Designing a minibinder against a pentapeptide repeat protein from Solirubrobacterales

The problem here is a surface that asks for two kinds of chemistry at once. Our target is a pentapeptide repeat-containing protein from Solirubrobacterales, and the chosen site combines a strand carrying greasy side chains with neighboring loops that carry both acids and arginines. A binder has to cover the grease, answer charges of both signs, and satisfy the polar backbone of the strand. Everything said here about structure and binding comes from computed predictions; nothing has been measured.

The target sequence is: MAVPARPATPVAPEDDAPVVTDRYAGQRFLGVSLVDTVLRDCDLANVDARRAHVTRLEVHRCRGTGAMLMGTRLRDVVVRDCRVDLATFAQVTMERVVFEDCVLRDSSFAGARLHSVAFVDCDLGSADFEGASCSRVELRGCRLEGVRGIEGLRGARLPWGDLLEHAPVLAAALGLGIIDEEQP

The binder is a 70-residue minibinder, and the design we start from is: EKNKFKMARAPAVDEDGNEFFAPVAVARDADGNVTSILYDGEEAEVVKNDDGTYSFTVDTPDGSFEAVLR

Backbone model:
Amino acid sequence: MAVPARPATPVAPEDDAPVVTDRYAGQRFLGVSLVDTVLRDCDLANVDARRAHVTRLEVHRCRGTGAMLMGTRLRDVVVRDCRVDLATFAQVTMERVVFEDCVLRDSSFAGARLHSVAFVDCDLGSADFEGASCSRVELRGCRLEGVRGIEGLRGARLPWGDLLEHAPVLAAALGLGIIDEEQP
Amino acid sequence: EKNKFKMARAPAVDEDGNEFFAPVAVARDADGNVTSILYDGEEAEVVKNDDGTYSFTVDTPDGSFEAVLR
Repeated sequence: MAVPARPATPVAPEDDAPVVTDRYAGQRFLGVSLVDTVLRDCDLANVDARRAHVTRLEVHRCRGTGAMLMGTRLRDVVVRDCRVDLATFAQVTMERVVFEDCVLRDSSFAGARLHSVAFVDCDLGSADFEGASCSRVELRGCRLEGVRGIEGLRGARLPWGDLLEHAPVLAAALGLGIIDEEQP
Repeated sequence: EKNKFKMARAPAVDEDGNEFFAPVAVARDADGNVTSILYDGEEAEVVKNDDGTYSFTVDTPDGSFEAVLR
């Protein structure tokens, strides 16, 4: 029996990585290489991190509403207990990334390349995966109402019970109707 | 060759003498020496002090502040 390919655990920041609590809202990190940092209780709203290179970063209890990460490369990143709604991860490349207990509503992953990514207990409502690609991607306990570009999640895996819960979202993406409901 | 930055905060004092922490990103060489400090996307001019700390000044639209980084 072949063992299913599962997302690998992100590599943690180095032992002496700084632990930072601060307000970075609106700051610019365009094209910047960010490494080995632990962010806790930070305001990251509307940060401009487009085309950045992020390696071994942990983000806990942060607000990243509207964060811009288009074209960014993320490697070995943990995002836990964060609000990252209205953010753009368009065209990002991810390798060994975990989102846990995050609000990702209305965020874009358009054209993203997701390799070894886990979304655990995340709200992905109205998120956009148009043109995305997935390898070793899992979604566990996630909300998916209104998700667009569901074809971009091809190759992603969900627990059986989650699949049943989201059957209407998947059916809508394929243009299938549901007989048991009243016609308008 | 790109510097690799770790996010950090530096004790700072504004023009009115108010103390606060400035959110910065700091690059260091293999020996631990500061090679670059970024505030809001801009590199700050850094002066290495006799005690091994680093002083820098940031000019913003709302005024300037001085900061010290260990």

Let me place the pieces. The binder's first strand runs alongside target residues Ser33 to Leu39. Binder Phe5 makes backbone hydrogen bonds with target Ser33 and Val35, and its side chain covers Val32. Binder Met7 sits over a pocket of target Tyr24, Phe29, Leu34, Thr37 and Leu39. Between them, binder Lys6 faces target Glu14 and Asp36. Pro23, on the binder's second strand, rests against target Asp22, Arg23 and Tyr24. Finally, a binder loop, Asp40 to Glu42, engages target Arg28. This is the working design until something replaces it.

The first step makes two mutations, p.Pro23Leu on the second strand and p.Gly41Trp in the loop. Predicted binding is sharply reduced, and the working design stands. Before the change, Pro23 contacts target Asp22, Arg23 and Tyr24 and makes a backbone hydrogen bond to Gln27, while Gly41 shares a backbone hydrogen bond with Arg28. Afterwards the model gives no trustworthy placement of the binder, so new contacts can't be read. A bulky tryptophan where there was no side chain may crowd the loop, but the pair doesn't tell us which mutation matters.

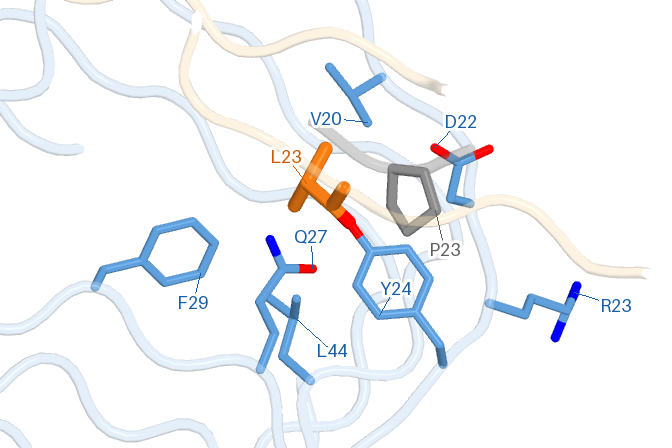
Close-up of p.Pro23Leu, with the old side chain in gray, the new one in orange, and target residues Asp22, Arg23, Tyr24 and Gln27 among those in blue. Dashes in these pictures mark polar contacts in a single prediction; the text goes by what most predictions agree on, which may be fewer bonds.

The next step makes a single mutation, p.Pro23Met. Predicted binding is again sharply reduced, and the mutation is dropped. This one isolates the position: the same proline contacts with Asp22, Arg23, Tyr24 and Gln27 are at stake, and the predicted pose becomes unreliable. Methionine is also nonpolar, so greasiness alone doesn't seem to be enough. A plausible reading is that the compact, rigid proline ring suits this spot better than a longer, flexible chain.

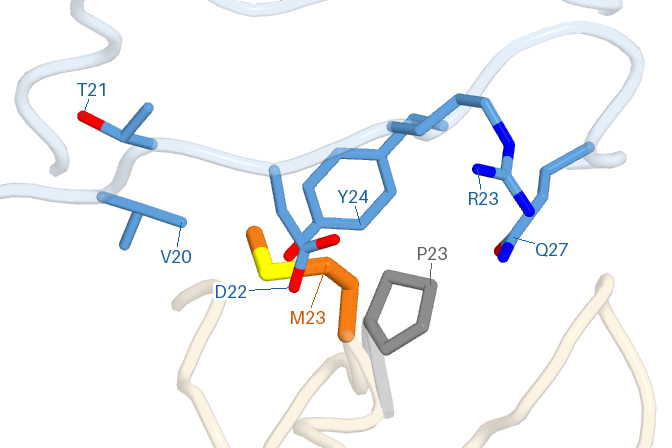
Close-up of p.Pro23Met, laid onto the earlier design's pose, with target residues Asp22, Arg23, Tyr24 and Gln27 among those drawn.

Now two mutations together, p.Asn3Lys near the start of the chain and p.Leu38Val on the third strand. Predicted binding is sharply reduced, and neither is kept. Asn3 makes only marginal contact with target Ser33, whereas Leu38 covers target Val32. Valine is smaller than leucine and may cover Val32 less well, but the binder's position is no longer predicted with confidence, and the two effects can't be separated.

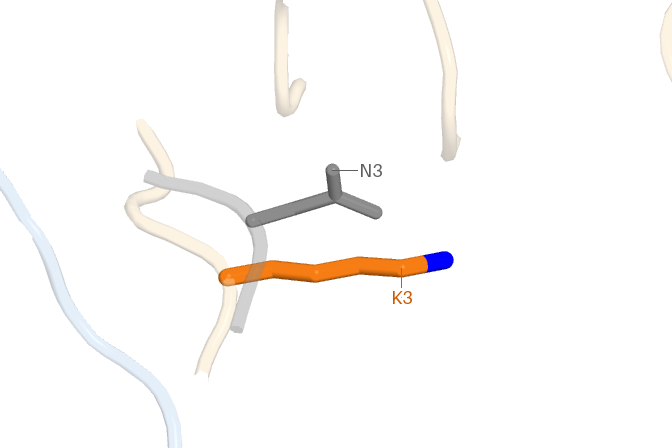
Close-up of p.Asn3Lys, with no target residue close enough to be drawn.

The following step combines p.Met7Ile, in the middle of the first strand, with p.Glu42Asn in the loop. Predicted binding is sharply reduced, and the working design is unchanged. Met7 fills the pocket of Tyr24, Phe29, Leu34, Thr37 and Leu39, and its backbone hydrogen bonds to Thr37. Glu42 forms a salt bridge with target Arg28, which a neutral asparagine can't do. That lost charge pairing may contribute, but the isoleucine changes at the same time, and the model offers no dependable pose to examine.

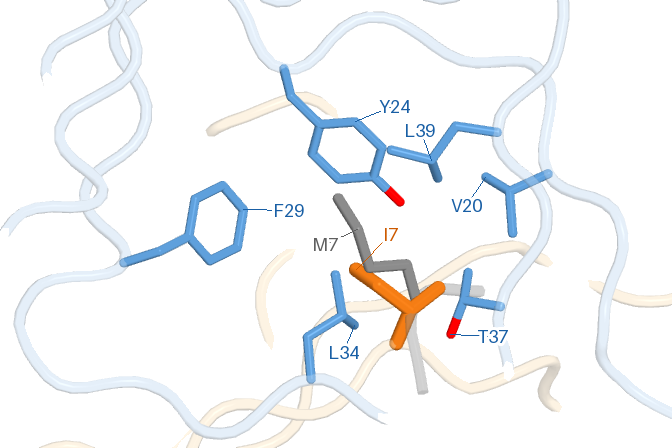
Close-up of p.Met7Ile, from the step that also carries p.Glu42Asn, with target residues Tyr24, Phe29, Leu34, Thr37 and Leu39 among those drawn.

We stay with p.Met7Ile and pair it this time with p.Asp40Asn. Predicted binding is sharply reduced once more, and both mutations are discarded. In the working design Asp40 does a great deal: its backbone hydrogen bonds to target Gln27 and Arg28, while its side chain contacts Gln27, hydrogen bonds to the backbone of Arg28 and forms a salt bridge with that arginine. Asparagine is close to aspartate in size but has no charge, so the salt bridge can't survive. With isoleucine present too, and no firm pose, that remains only part of a possible explanation.

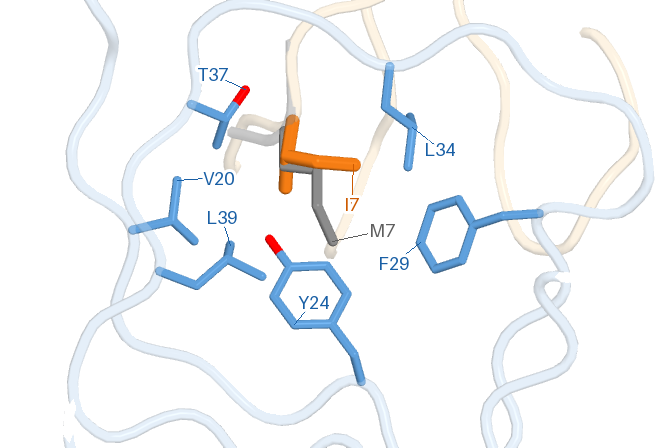
Close-up of p.Met7Ile, from the step that also carries p.Asp40Asn, with target residues Tyr24, Phe29, Leu34, Thr37 and Leu39 among those drawn.

Next come p.Leu38Val and p.Asp40Glu. Predicted binding is sharply reduced, and the working design remains in place. Glutamate keeps the negative charge opposite target Arg28 but is longer than aspartate; valine keeps the greasy character opposite Val32 but is smaller than leucine. Each is a conservative swap on paper, so a change of size is the natural suspect. The model no longer places the complex reliably, and it can't say which swap weighs more.

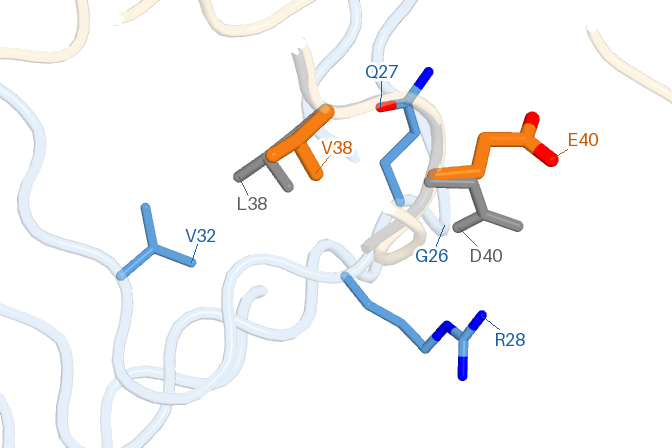
Close-up of p.Asp40Glu and p.Leu38Val, laid onto the earlier design's pose, with target residues Gly26, Gln27, Arg28 and Val32.

Another step alters two neighbors in the loop, p.Asp40Met and p.Gly41Met. Predicted binding is sharply reduced, and neither mutation goes forward. Asp40 gives up its charge opposite Arg28, and Gly41, which meets the same arginine through its backbone, gains a long side chain. Methionine can't form a salt bridge, which probably hurts here, though the separate cost of changing the glycine stays unknown.

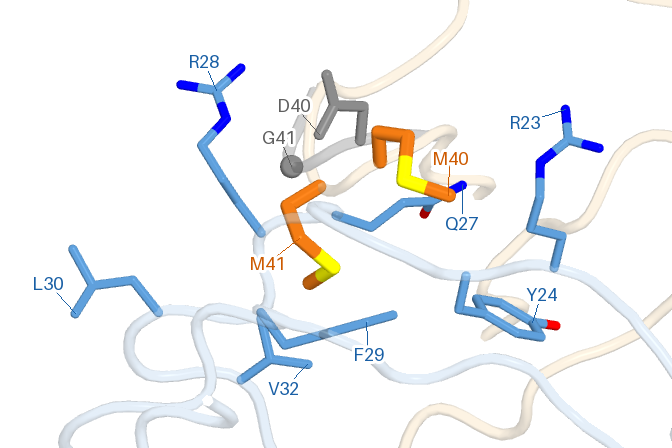
Close-up of p.Asp40Met and p.Gly41Met, laid onto the earlier design's pose, with target residues Gln27, Arg28 and Val32 among those drawn.

Back on the first strand, one mutation stands alone: p.Lys6Leu. Predicted binding is sharply reduced, and lysine stays. Lys6 forms a salt bridge with target Glu14 and lies against Pro18, Val35 and Asp36. Leucine could still suit the proline and valine, but it has no positive charge to offer the two acids. That loss is a reasonable explanation, although the pose is too uncertain to check it.

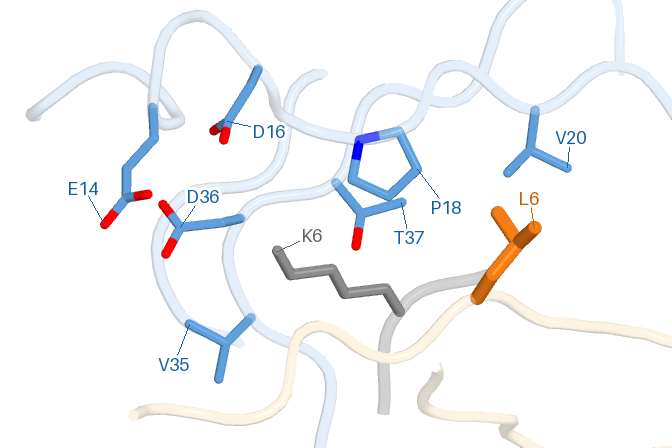
Close-up of p.Lys6Leu, with target residues Glu14, Pro18, Val35 and Asp36 among those drawn.

The next step makes p.Ala8Gly on the first strand and p.Val47Thr on the fourth. Predicted binding is improved, and both mutations enter the working design. Residue 8 hydrogen bonds to target Tyr24 through its backbone, and glycine preserves that bond. Residue 47 has no steady contact with the target before or after. The contacts, then, don't explain the gain, and we can't divide it between the two.

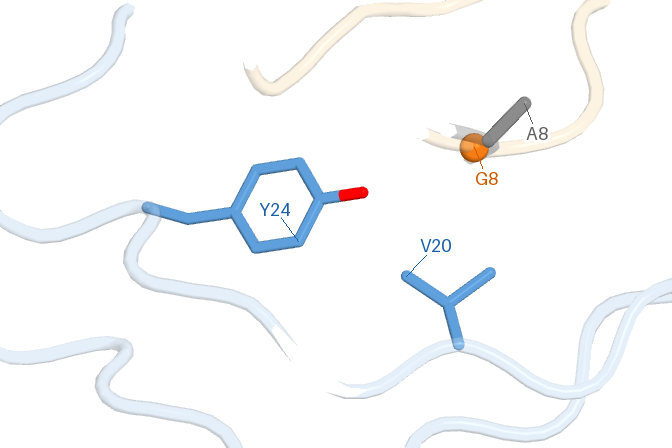
Close-up of p.Ala8Gly, with target residues Val20 and Tyr24.

On top of those, a further step adds p.Asn3Leu and p.Thr35Leu. Predicted binding is improved, and this becomes the working design. Leu3 touches target Ser33 as lightly as Asn3 did, and residue 35, on the third strand, has no steady target contact in either form. Again the interface looks the same where these residues sit, so the source of the gain is open.

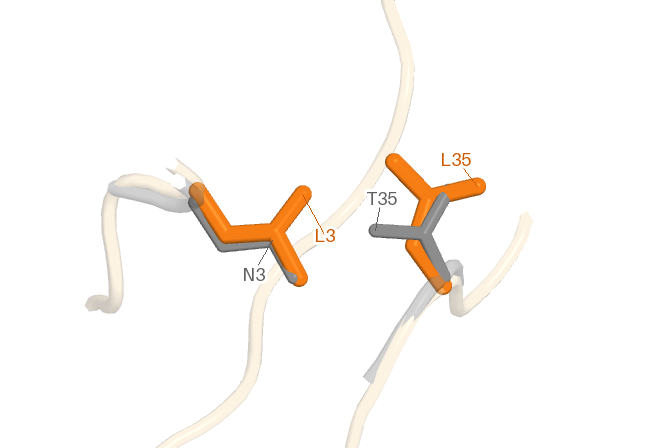
Close-up of p.Asn3Leu and p.Thr35Leu, with no target residue close enough to be drawn.

Now a single mutation, p.Arg9Ser, at the far end of the first strand's contacts. Predicted binding is improved, and serine is carried forward. In the working design Arg9 hydrogen bonds to the backbone of target Thr21 and lies against Asp22. Ser9 gives up the Thr21 bond but hydrogen bonds to Asp22 and stays against it, and binder Pro23 now contacts Asp22 as well. Perhaps a small polar residue meets this aspartate while leaving more room around it.

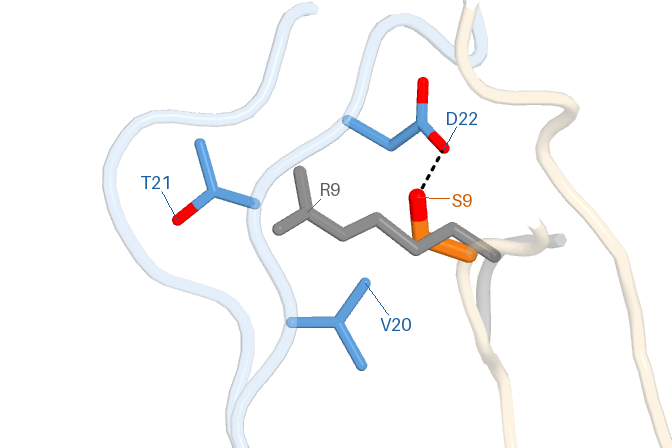
Close-up of p.Arg9Ser, with target residues Val20, Thr21 and Asp22.

From this new working design, p.Met7Ile is tried again, now with p.Ala22Ser on the second strand. Predicted binding is sharply reduced, and both are rejected. This time the contacts can be compared. Ile7 keeps Tyr24, Leu34, Thr37 and Leu39, along with the backbone hydrogen bond to Thr37, but loses Phe29. Ser22 loses a faint touch on Asp22. Elsewhere, Pro23 lets go of Asp22 and Arg23, and Asp40 no longer rests on Gln27. Isoleucine's shorter reach may explain the lost phenylalanine contact, but the wider loosening can't be assigned to either mutation.

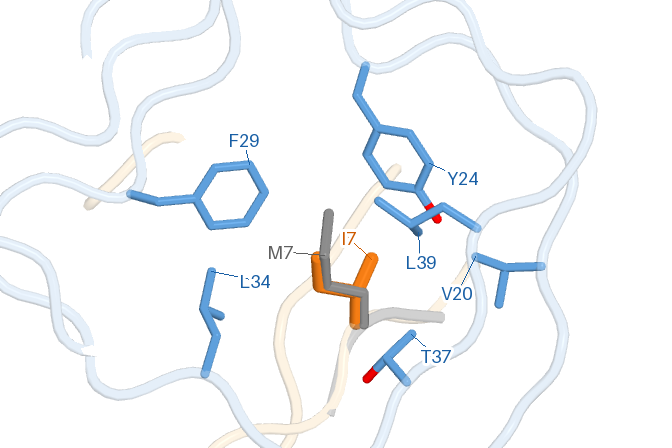
Close-up of p.Met7Ile, from the step that also carries p.Ala22Ser, with target residues Tyr24, Phe29, Leu34, Thr37 and Leu39 among those drawn.

Two more mutations follow, p.Leu3Ile and p.Asp40Glu. Predicted binding is sharply reduced, and the working design holds. Ile3 touches Ser33 as lightly as leucine did. Glu40 keeps its backbone hydrogen bond to Gln27 and its contact there, yet every listed interaction with Arg28 disappears. Binder Lys2 picks up a contact with target His53, without rescuing the prediction. The right charge on a longer side chain seems not to be enough, though residue 3 changes too.

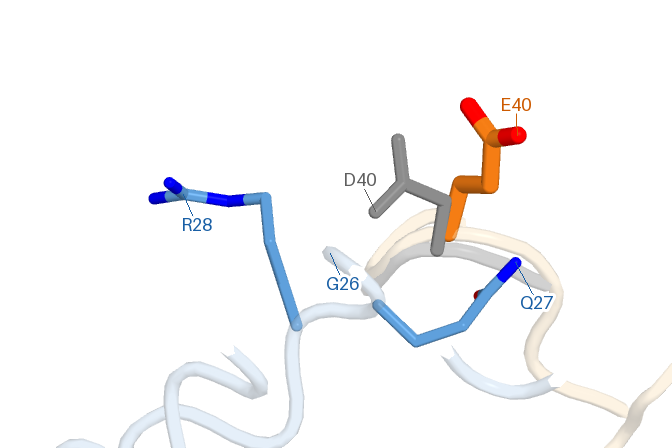
Close-up of p.Asp40Glu, with target residues Gly26, Gln27 and Arg28.

The next step tests the same loop position alone, with p.Asp40Thr. Predicted binding is sharply reduced, and aspartate is retained. Thr40 keeps only the backbone hydrogen bond to Gln27; the contacts with Arg28 and the packing on Gln27 are gone. Threonine is polar but uncharged, so it can't replace the salt bridge, and that is the likeliest reason for the drop.

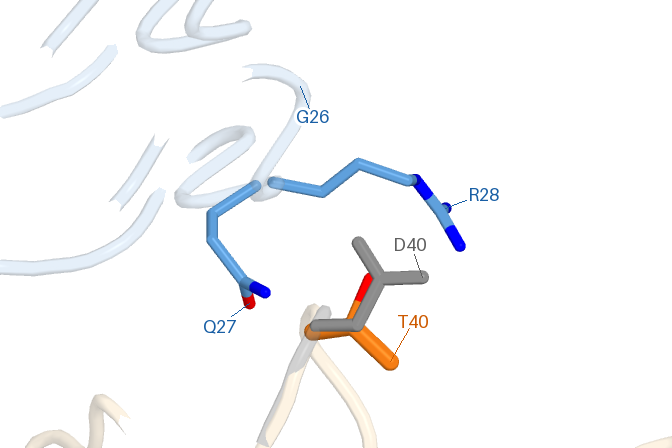
Close-up of p.Asp40Thr, with target residues Gly26, Gln27 and Arg28.

Then come p.Lys4Met and p.Lys6Glu, at the start of the first strand. Predicted binding is reduced, and neither is adopted. Met4 keeps the contact with target Val35 and adds Ser33. Glu6 still lies against Pro18 and Val35, but it loses the salt bridge with Glu14 and brings a negative charge near Asp36. Like charges repel, which probably counts against it, even though the two mutations arrive together.

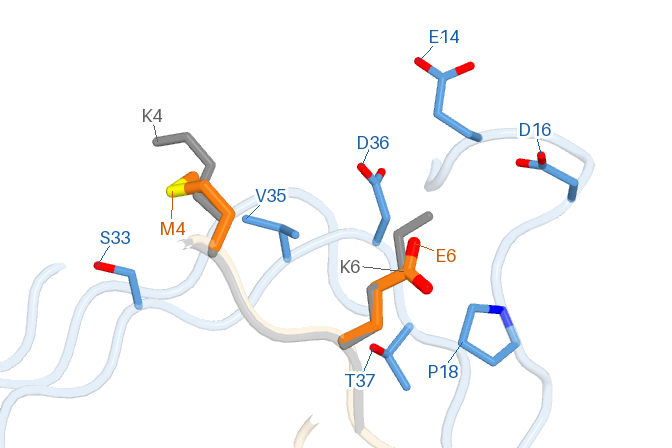
Close-up of p.Lys6Glu and p.Lys4Met, with target residues Glu14, Pro18, Ser33, Val35 and Asp36 among those drawn.

That leaves the design containing p.Arg9Ser as the best of all. It also carries p.Asn3Leu, p.Ala8Gly, p.Thr35Leu and p.Val47Thr, and its predicted binding is greatly improved over the starting design. Its sequence is: EKLKFKMGSAPAVDEDGNEFFAPVAVARDADGNVLSILYDGEEAEVTKNDDGTYSFTVDTPDGSFEAVLR

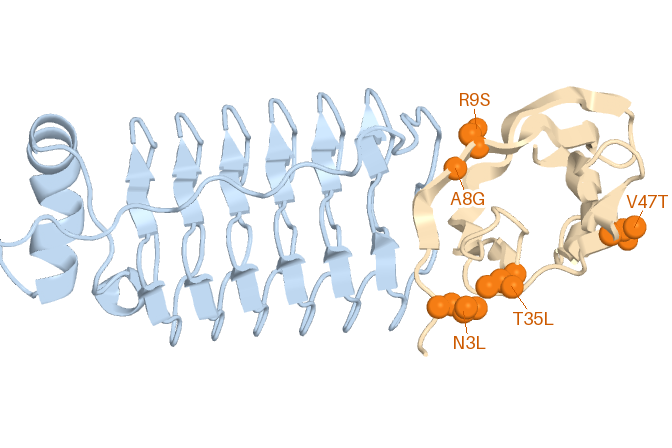
The whole final complex, with the target in pale blue, the binder in pale orange, and the side chains that differ from the starting design as orange spheres.

So what does this target want from a binder? The predictions favor a first strand that hydrogen bonds along Ser33 to Thr37, with phenylalanine at binder position 5 over Val32 and methionine at position 7 reaching Phe29. Isoleucine at 7 fares badly in every combination tried, though never alone. Position 6 calls for a positive charge facing Glu14 and Asp36: leucine alone is costly, and glutamate does poorly in company. Position 9, beside Asp22, favors small, polar serine over arginine.

On the second strand, keep proline at 23; methionine alone is enough to spoil the prediction. In the loop, position 40 favors aspartate, with both its charge and its short length, to hold Arg28. Threonine fails there alone, and asparagine, glutamate and methionine fail in combinations. Keeping glycine at 41, glutamate at 42 and leucine at 38 is the cautious choice, since their replacements were tested only alongside other changes. Positions 3, 8, 35 and 47 accept the new residues with predicted gains, but the contacts don't tell us why, so treat those as leads rather than rules.